# Designing a minibinder against the AhpD surface

The binder covers a patch of the bacterial alkyl hydroperoxide reductase AhpD made of several helices and a long connecting loop. This surface mixes hydrophobic side chains, charged groups and exposed backbone, and the 82-residue minibinder meets it mainly with helices 2 and 3.

Target sequence: MFDRLHEARSTTIARDLKLNLKRIVTEGALAPEESLFALLATATSTEDRELIALARTELKKRDATQEQIQEAAESAAIMAMLNTYYRFKHMVGKDDYSTAGLRMTSLARPVLGKERFEMLAFAVSVLNGCQSCVGSHEQALREAGVSVDKIHDLARLASVVKALRALETSSDAQ

Starting binder: GLSEEEFERRFAILMNEVYEQIKDFEKEEGITFTDQELKDIYDLIYYLFKMNSPFIASEKYFQALKEDLKKHALLLMEEMNQ

A model of the two together, with the target as the first chain:
Amino acid sequence: MFDRLHEARSTTIARDLKLNLKRIVTEGALAPEESLFALLATATSTEDRELIALARTELKKRDATQEQIQEAAESAAIMAMLNTYYRFKHMVGKDDYSTAGLRMTSLARPVLGKERFEMLAFAVSVLNGCQSCVGSHEQALREAGVSVDKIHDLARLASVVKALRALETSSDAQ
Amino acid sequence: GLSEEEFERRFAILMNEVYEQIKDFEKEEGITFTDQELKDIYDLIYYLFKMNSPFIASEKYFQALKEDLKKHALLLMEEMNQ
């Protein structure tokens, strides 16, 4: 799955990041589909075209529908809105601003199911650094019965995906 | 953030009003939402309320939030009824 990912990079940092990603996705607490949907959502959030293509290919091999794959990618978009808005609310800390007034009915009946969508929302929120969003999503996952080990791997995955994007940028600075 | 008791009290007020909206919508449209559809409405409103609850600093804000979430419930019901 990951043998050709960033194969032009041979530094010890690049190796650590590639091995971390492989371990989280293939040897961690997440089921294979759980890790691949979260990989797609976080890779879309970082605009990492190589990881996006890899995740889409692997999900198709596992018979994920086009609608499921598309919604996993779009979770990055709706979380970008929510994470940005609620970071603003948290940073300001005043009640002078009215409620968001942002339409979010799409959160009611996700194609992926509420638990799987929440896992993606959590991972993207970790990556985007929305403190209140991360707390809310973590609590919702715990209430749904998702194990601490799976939630921790979602956070690890988000961390590695963010690092791999930074690694990509460092190579482009040639 | 809200104490657990205050969270539950305010959420109960909100959900009572949402339930009244559901009843009115069902009567006006001549439909009956399934148990799953009712759960989906409840879950969305709970999700949005929980997301906003750390920022409720005044009764005025709670009233505004309540109206916004009731609007979300109505929009969802319209989507469910197509």
């Amino acid at each position: 799955m990951f043998d050709r990912l960033h194969e032009a990079r041979s530094t010890t940092i690049a190796r650590d990041l590639k091995l971390n990603l492989k371990r989280i996705v293939t040897e961690g607490a997440l089921a294979p589909e759980e890790s691949l949907f979260a990989l797609l959502a976080t890779a879309t959030s970082t605009e990492d075209r190589e990881l996006i293509a890899l995740a889409r290919t692997e999900l198709k091999k596992r018979d994920a529908t086009q609608e499921q794959i598309q919604e996993a990618a779009e979770s990055a978009a709706i979380m970008a809105m929510l994470n940005t808005y609620y970071r603003f609310k948290h940073m300001v800390g005043k009640d002078d601003y009215s409620t968001a007034g942002l339409r979010m009915t799409s959160l009611a009946r996700p194609v992926l199911g509420k638990e799987r969508f929440e896992m993606l929302a959590f991972a993207v929120s970790v990556l985007n650094g929305c403190q209140s969003c991360v707390g809310s999503h973590e609590q919702a996952l715990r209430e749904a019965g998702v194990s601490v080990d799976k939630i921790h791997d979602l956070a690890r995955l988000a961390s590695v995906v963010k690092a791999l994007r930074a690694l990509e940028t460092s190579s482009d600075a040639q | 953030g809200l104490s657990e008791e205050e969270f539950e009290r305010r959420f109960a007020i909100l959900m009572n009003e949402v339930y009244e909206q559901i009843k009115d919508f069902e009567k006006e449209e001549g439909i009956t939402f399934t148990d799953q559809e009712l759960k989906d409405i409840y879950d969305l409103i709970y999700y949005l309320f929980k997301m906003n609850s750390p920022f409720i600093a005044s009764e005025k804000y709670f009233q505004a939030l309540k109206e916004d979430l009731k609007k979300h419930a109505l929009l969802l019901m319209e989507e469910m009824n197509q």

All structures and effects here are computed rather than measured, and real binding may differ. Each candidate is built on and compared with the current lead, initially the starting binder. Mutations always refer to the binder.

## 1. L48V/L65N

L48 in helix 2 rests against target M104, and L65 in helix 3 against target T99. Replacing them is predicted to be damaging. V48 still reaches M104 and N65 hydrogen-bonds to the target's S98 backbone, but binder Y61 leaves T99. The new bond may not repay the lost packing.

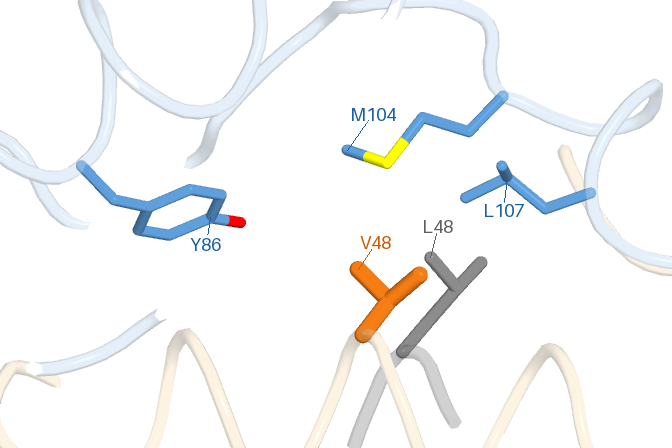
L48V near target Y86, M104 and L107, with the old side chain gray, the new one orange and target residues blue. Dashes in these pictures mark polar contacts in a single prediction; only those that persist from model to model count as bonds in the text.

## 2. Y47M/K50R

In helix 2, Y47 touches target L107, E118 and H137, while K50 hydrogen-bonds to target Q139. This pair is predicted to be advantageous and becomes the current lead. M47 keeps only L107, but R50 forms a salt bridge with target E118 and hydrogen-bonds to the side chain and backbone of S136. The slimmer methionine may give arginine's broad, charged tip room to reach E118.

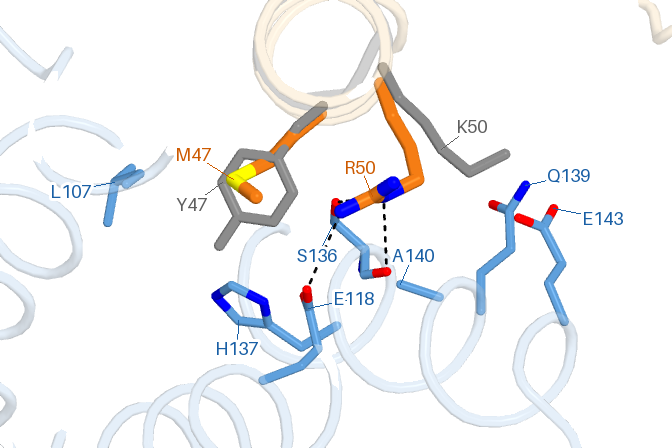
Y47M/K50R with target L107, E118, S136, H137, Q139, A140 and E143.

## 3. S58L/E79M

Loop residue S58 hydrogen-bonds to target D95, and E79 in helix 3 bonds to target R103 and T105. The prediction is severely damaging, with no reliable binding arrangement found. Neither hydrophobic replacement can supply the original polar interactions, a plausible cause.

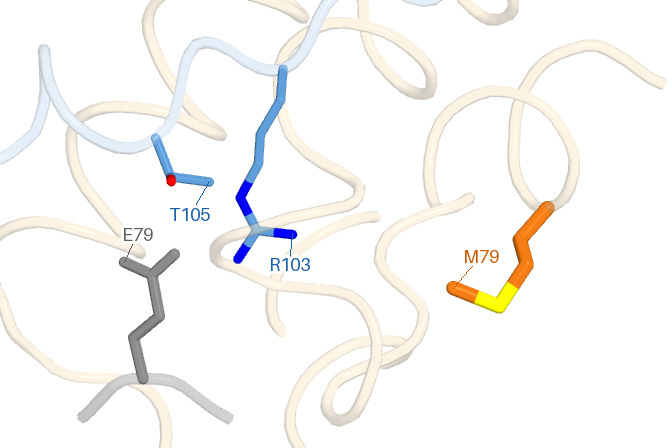
E79M, overlaid on the earlier design's pose, beside target R103 and T105.

## 4. A57K/D68E

A57, in the binder's loop, touches target D95, and D68 in helix 3 touches target T99. These mutations are predicted to be advantageous, and both join the current lead. K57 only grazes target G93 and D95, whereas E68 hydrogen-bonds to T99 and the G101 backbone. Glutamate's extra reach is a likely explanation, although lysine's charge near D95 may also help.

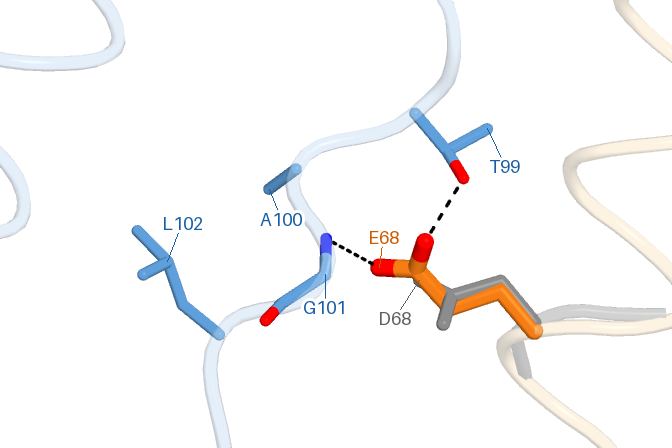
D68E beside target T99, A100, G101 and L102.

## 5. N52D/H72Q

N52 in helix 2 hydrogen-bonds to target Y86; H72 in helix 3 bonds to the target backbone at L102 and M104. The pair is predicted to be tolerated, without gain, so the current lead stays. Both replacements preserve these bonds, although binder E68 loses its own. Glutamine can apparently stand in for histidine's polar ring.

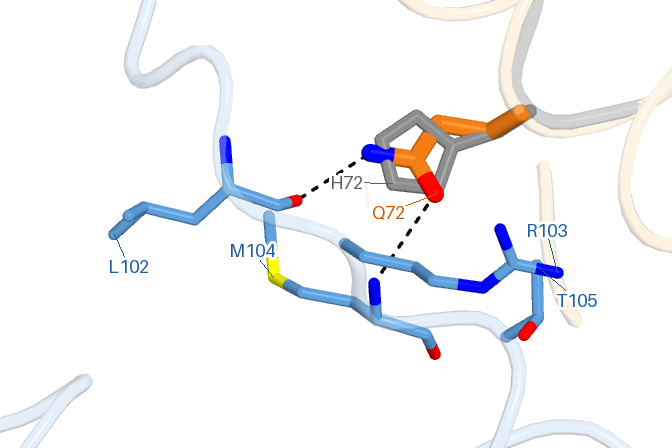
H72Q beside target L102, R103, M104 and T105.

## 6. N52D/S53A

N52 contacts target Y86, while its helix neighbor S53 has no consistent partner. Again the prediction is neutral. D52 keeps the hydrogen bond, as expected of a similarly sized acceptor, and A53 also lacks a steady contact.

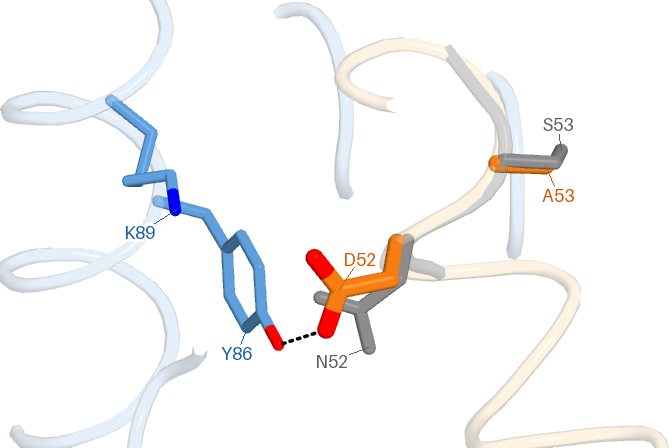
N52D/S53A near target Y86 and K89.

## 7. N52D/K71R

The same mutation beside target Y86 now accompanies one at K71, a helix 3 residue with no steady target contact. Both are predicted to be tolerated, with no benefit. R71 finds no partner, and D52 touches Y86 without a hydrogen bond, suggesting that this bond is dispensable.

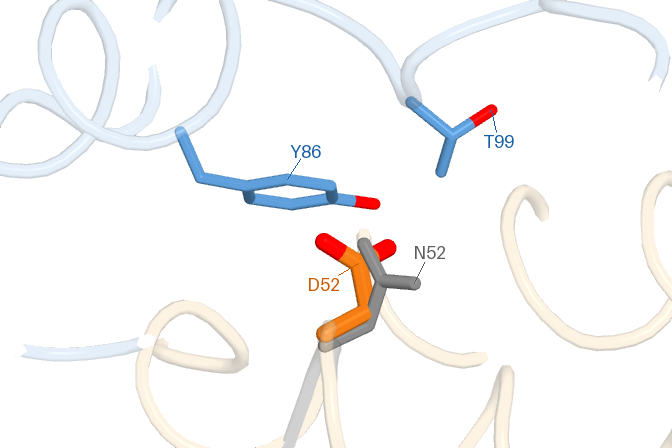
N52D near target Y86 and T99.

## 8. L75D/E79W

In helix 3, L75 lies against target R103, and E79 bonds to R103 and T105. This combination is predicted to be damaging. D75 takes over the salt bridge, but W79 contacts target R109 instead, and binder H72 loses its backbone bonds. Relocating the acid and adding bulk probably disturbs the fit along the loop.

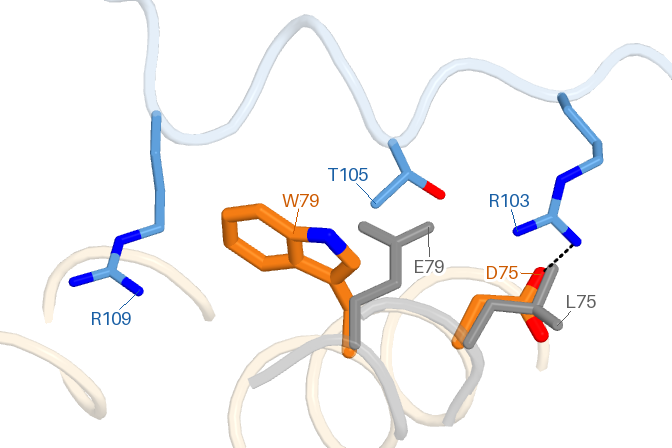
L75D/E79W with target R103, T105 and R109.

## 9. N52E/L75M

N52 bonds to target Y86, and L75 leans on target R103. The modelled effect is neutral, and neither mutation is kept. E52 retains the bond, while M75 touches R103 and T105. Methionine presumably suits the hydrocarbon stem of arginine much as leucine does.

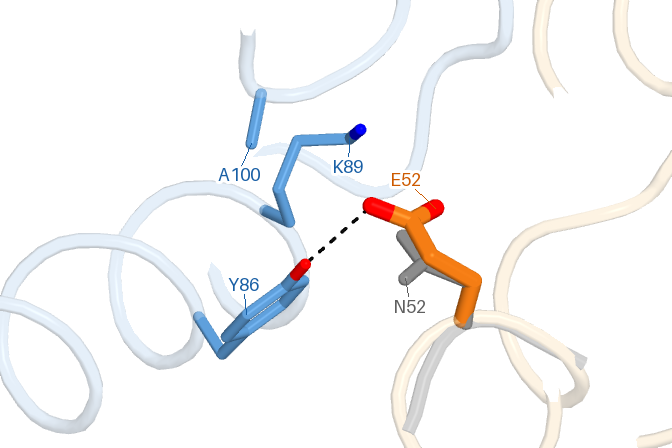
N52E near target Y86, K89 and A100.

## 10. F55Q/E79T

F55 in helix 2 nestles among target Y86, K89, H90 and S132; E79 bonds to target R103 and T105. Changing both is predicted to be severely damaging. Q55 retains only K89, and T79 has no steady contact. Aromatic packing and a salt bridge disappear together, so either loss could dominate.

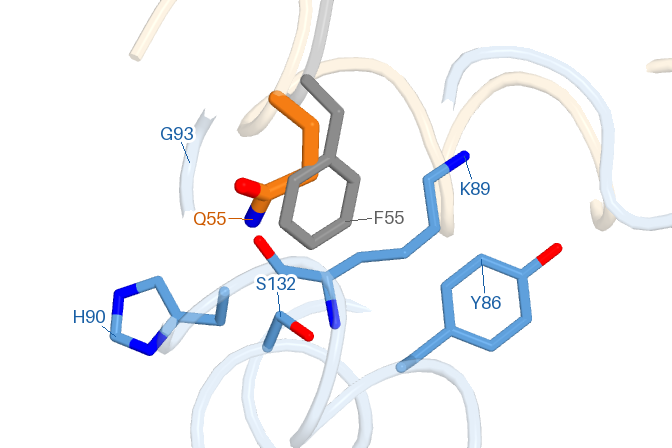
F55Q with target Y86, K89, H90, G93 and S132.

## 11. L44V/H72I

L44 in helix 2 covers target L107 and A108, while H72 bonds to the target's loop backbone. A strongly damaging effect is predicted. V44 keeps its partners, but I72 merely brushes target T105, and binder Y61 and L65 leave T99. Unlike glutamine, isoleucine has no side-chain hydrogen bonds to offer, which may loosen this whole edge.

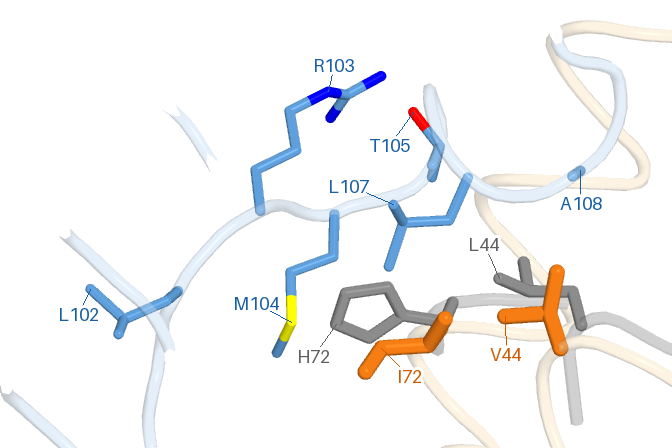
L44V/H72I with target L102, R103, M104, T105, L107 and A108.

## 12. D43E/L75R

D43 in helix 2 forms a salt bridge with target K114, and L75 touches target R103. The candidate is predicted to be damaging. E43 keeps the bridge with less packing, while R75 places a positive charge beside R103. Repulsion is the likelier cause.

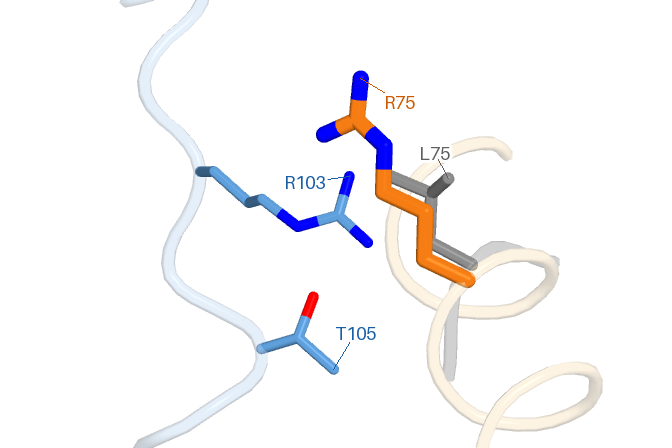
L75R beside target R103 and T105.

## 13. N52D/M80L

N52 meets target Y86, and M80, late in helix 3, rests against target R109. These mutations are predicted to be tolerated but do not displace the current lead. Both keep their contacts, and leucine seems to provide a comparable nonpolar surface.

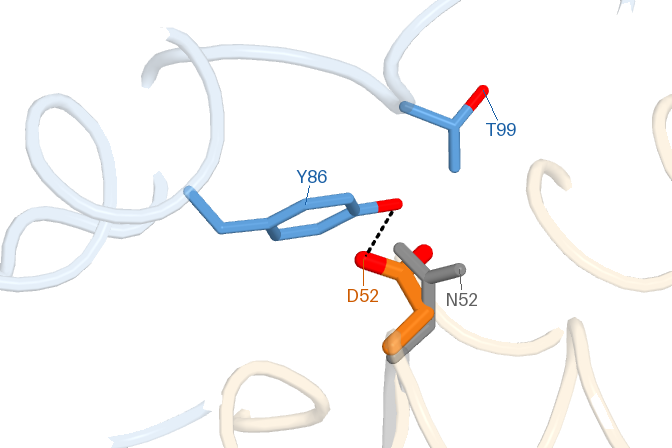
N52D with target Y86 and T99.

## 14. L65I/E79D

L65 touches target T99, and E79 bonds to target R103 and T105. The predicted result is damaging. I65 and D79 retain those interactions, so their own contacts do not explain it. Binder Y61 loses its packing against T99 and E68 its bond to it, hinting at a small shift in fit.

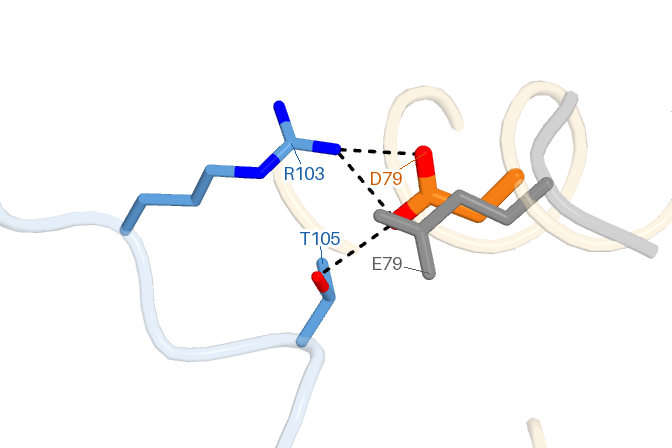
E79D beside target R103 and T105.

## 15. M47Y/E68D

M47 touches target L107, and E68 bonds to target T99 and G101. Restoring the starting residues is predicted to be damaging. Y47 adds contact with target H137, but D68 loses the hydrogen bonds. This supports a role for glutamate's length without isolating it.

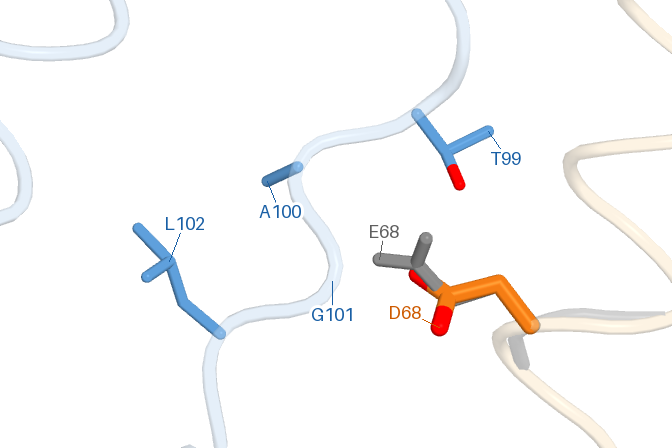
E68D beside target T99, A100, G101 and L102.

## 16. L76E/M80N

In helix 3, L76 covers target A108, and M80 lies along target R109. The pair is predicted to be severely damaging. Yet E76 gains a salt bridge to R109, and N80 a hydrogen bond. Partly burying polar groups in place of hydrophobic ones probably costs more than these bonds return.

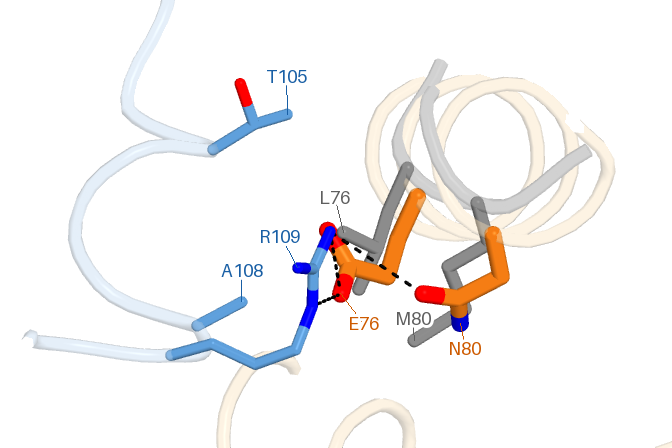
L76E/M80N with target T105, A108 and R109.

## 17. M47F/E79M

M47 contacts target L107, while E79 bonds to target R103 and T105. Here the prediction is damaging. F47 reaches L107, E118 and H137, but M79 only touches T105, so the missing salt bridge may be responsible. A binding pose survives, suggesting that S58L contributed to candidate 3's collapse, although the backgrounds differ.

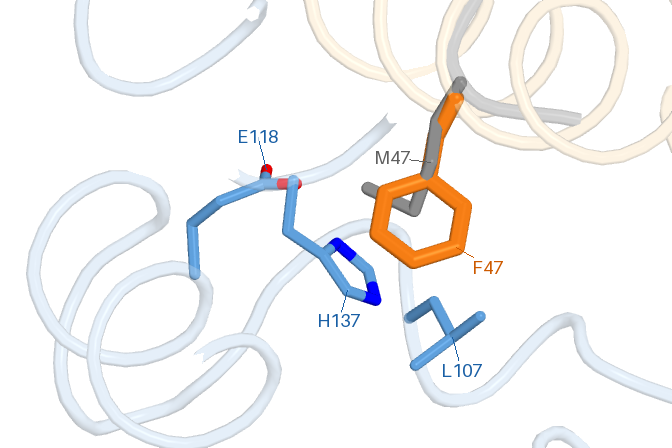
M47F with target L107, E118 and H137.

## 18. L44I/R50E

L44 sits against target L107 and A108; R50 bonds to target E118 and S136. This candidate is predicted to be severely damaging. I44 keeps its partners and adds T105. E50 still bonds to S136 but loses the salt bridge, and reversing the charge near E118 probably accounts for much of the decline.

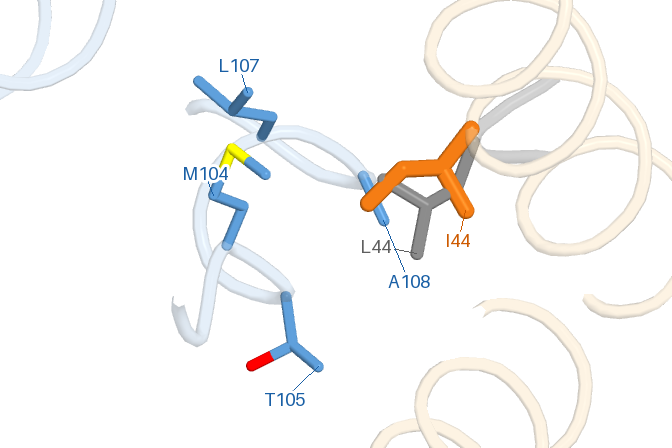
L44I with target M104, T105, L107 and A108.

## The resulting design

The best design is candidate 4, carrying Y47M/K50R/A57K/D68E. It is predicted to bind far better than the starting binder, with a confidently modelled interface.

Final binder: GLSEEEFERRFAILMNEVYEQIKDFEKEEGITFTDQELKDIYDLIYMLFRMNSPFIKSEKYFQALKEELKKHALLLMEEMNQ

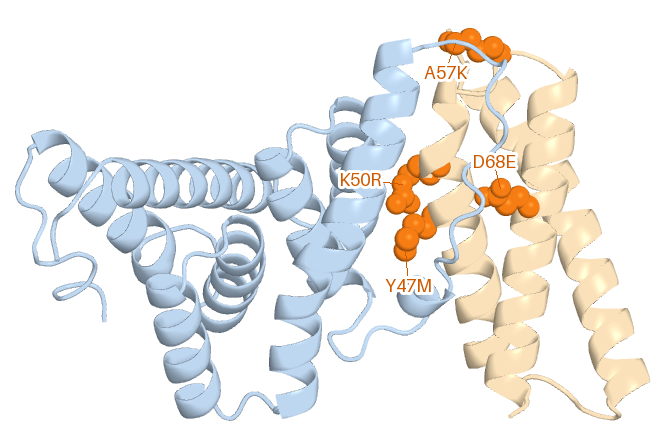
The final complex, with the target pale blue, the binder pale orange and side chains that differ from the start as orange spheres.

## What this target wants

The predictions favor a hydrophobic center with well-matched polar partners around it, though paired mutations leave individual contributions uncertain. Binder L44, M47, L48 and L76 cover target M104, L107 and A108, while M51 and aromatic F55 lie against target Y86. Binder position 80 accepts methionine or leucine.

Around this center, the favored binder residues are arginine at 50 for target E118 and S136, serine at 58 for D95, and glutamates at 68 for T99 and G101 and at 79 for R103 and T105. Position 72 suits a backbone-bonding side chain, histidine or glutamine, and acids at 40 and 43 complement target K114. Binder positions 52, 53 and 71 tolerate the modest changes tried.

The predictions argue against an acid at binder position 50, a positive charge at 75, isoleucine at 72, loss of the ring at 55, and polar replacements at 76 and 80 together. Every candidate that replaces E79 fares worse, and new hydrogen bonds or salt bridges do not reliably compensate for lost hydrophobic packing.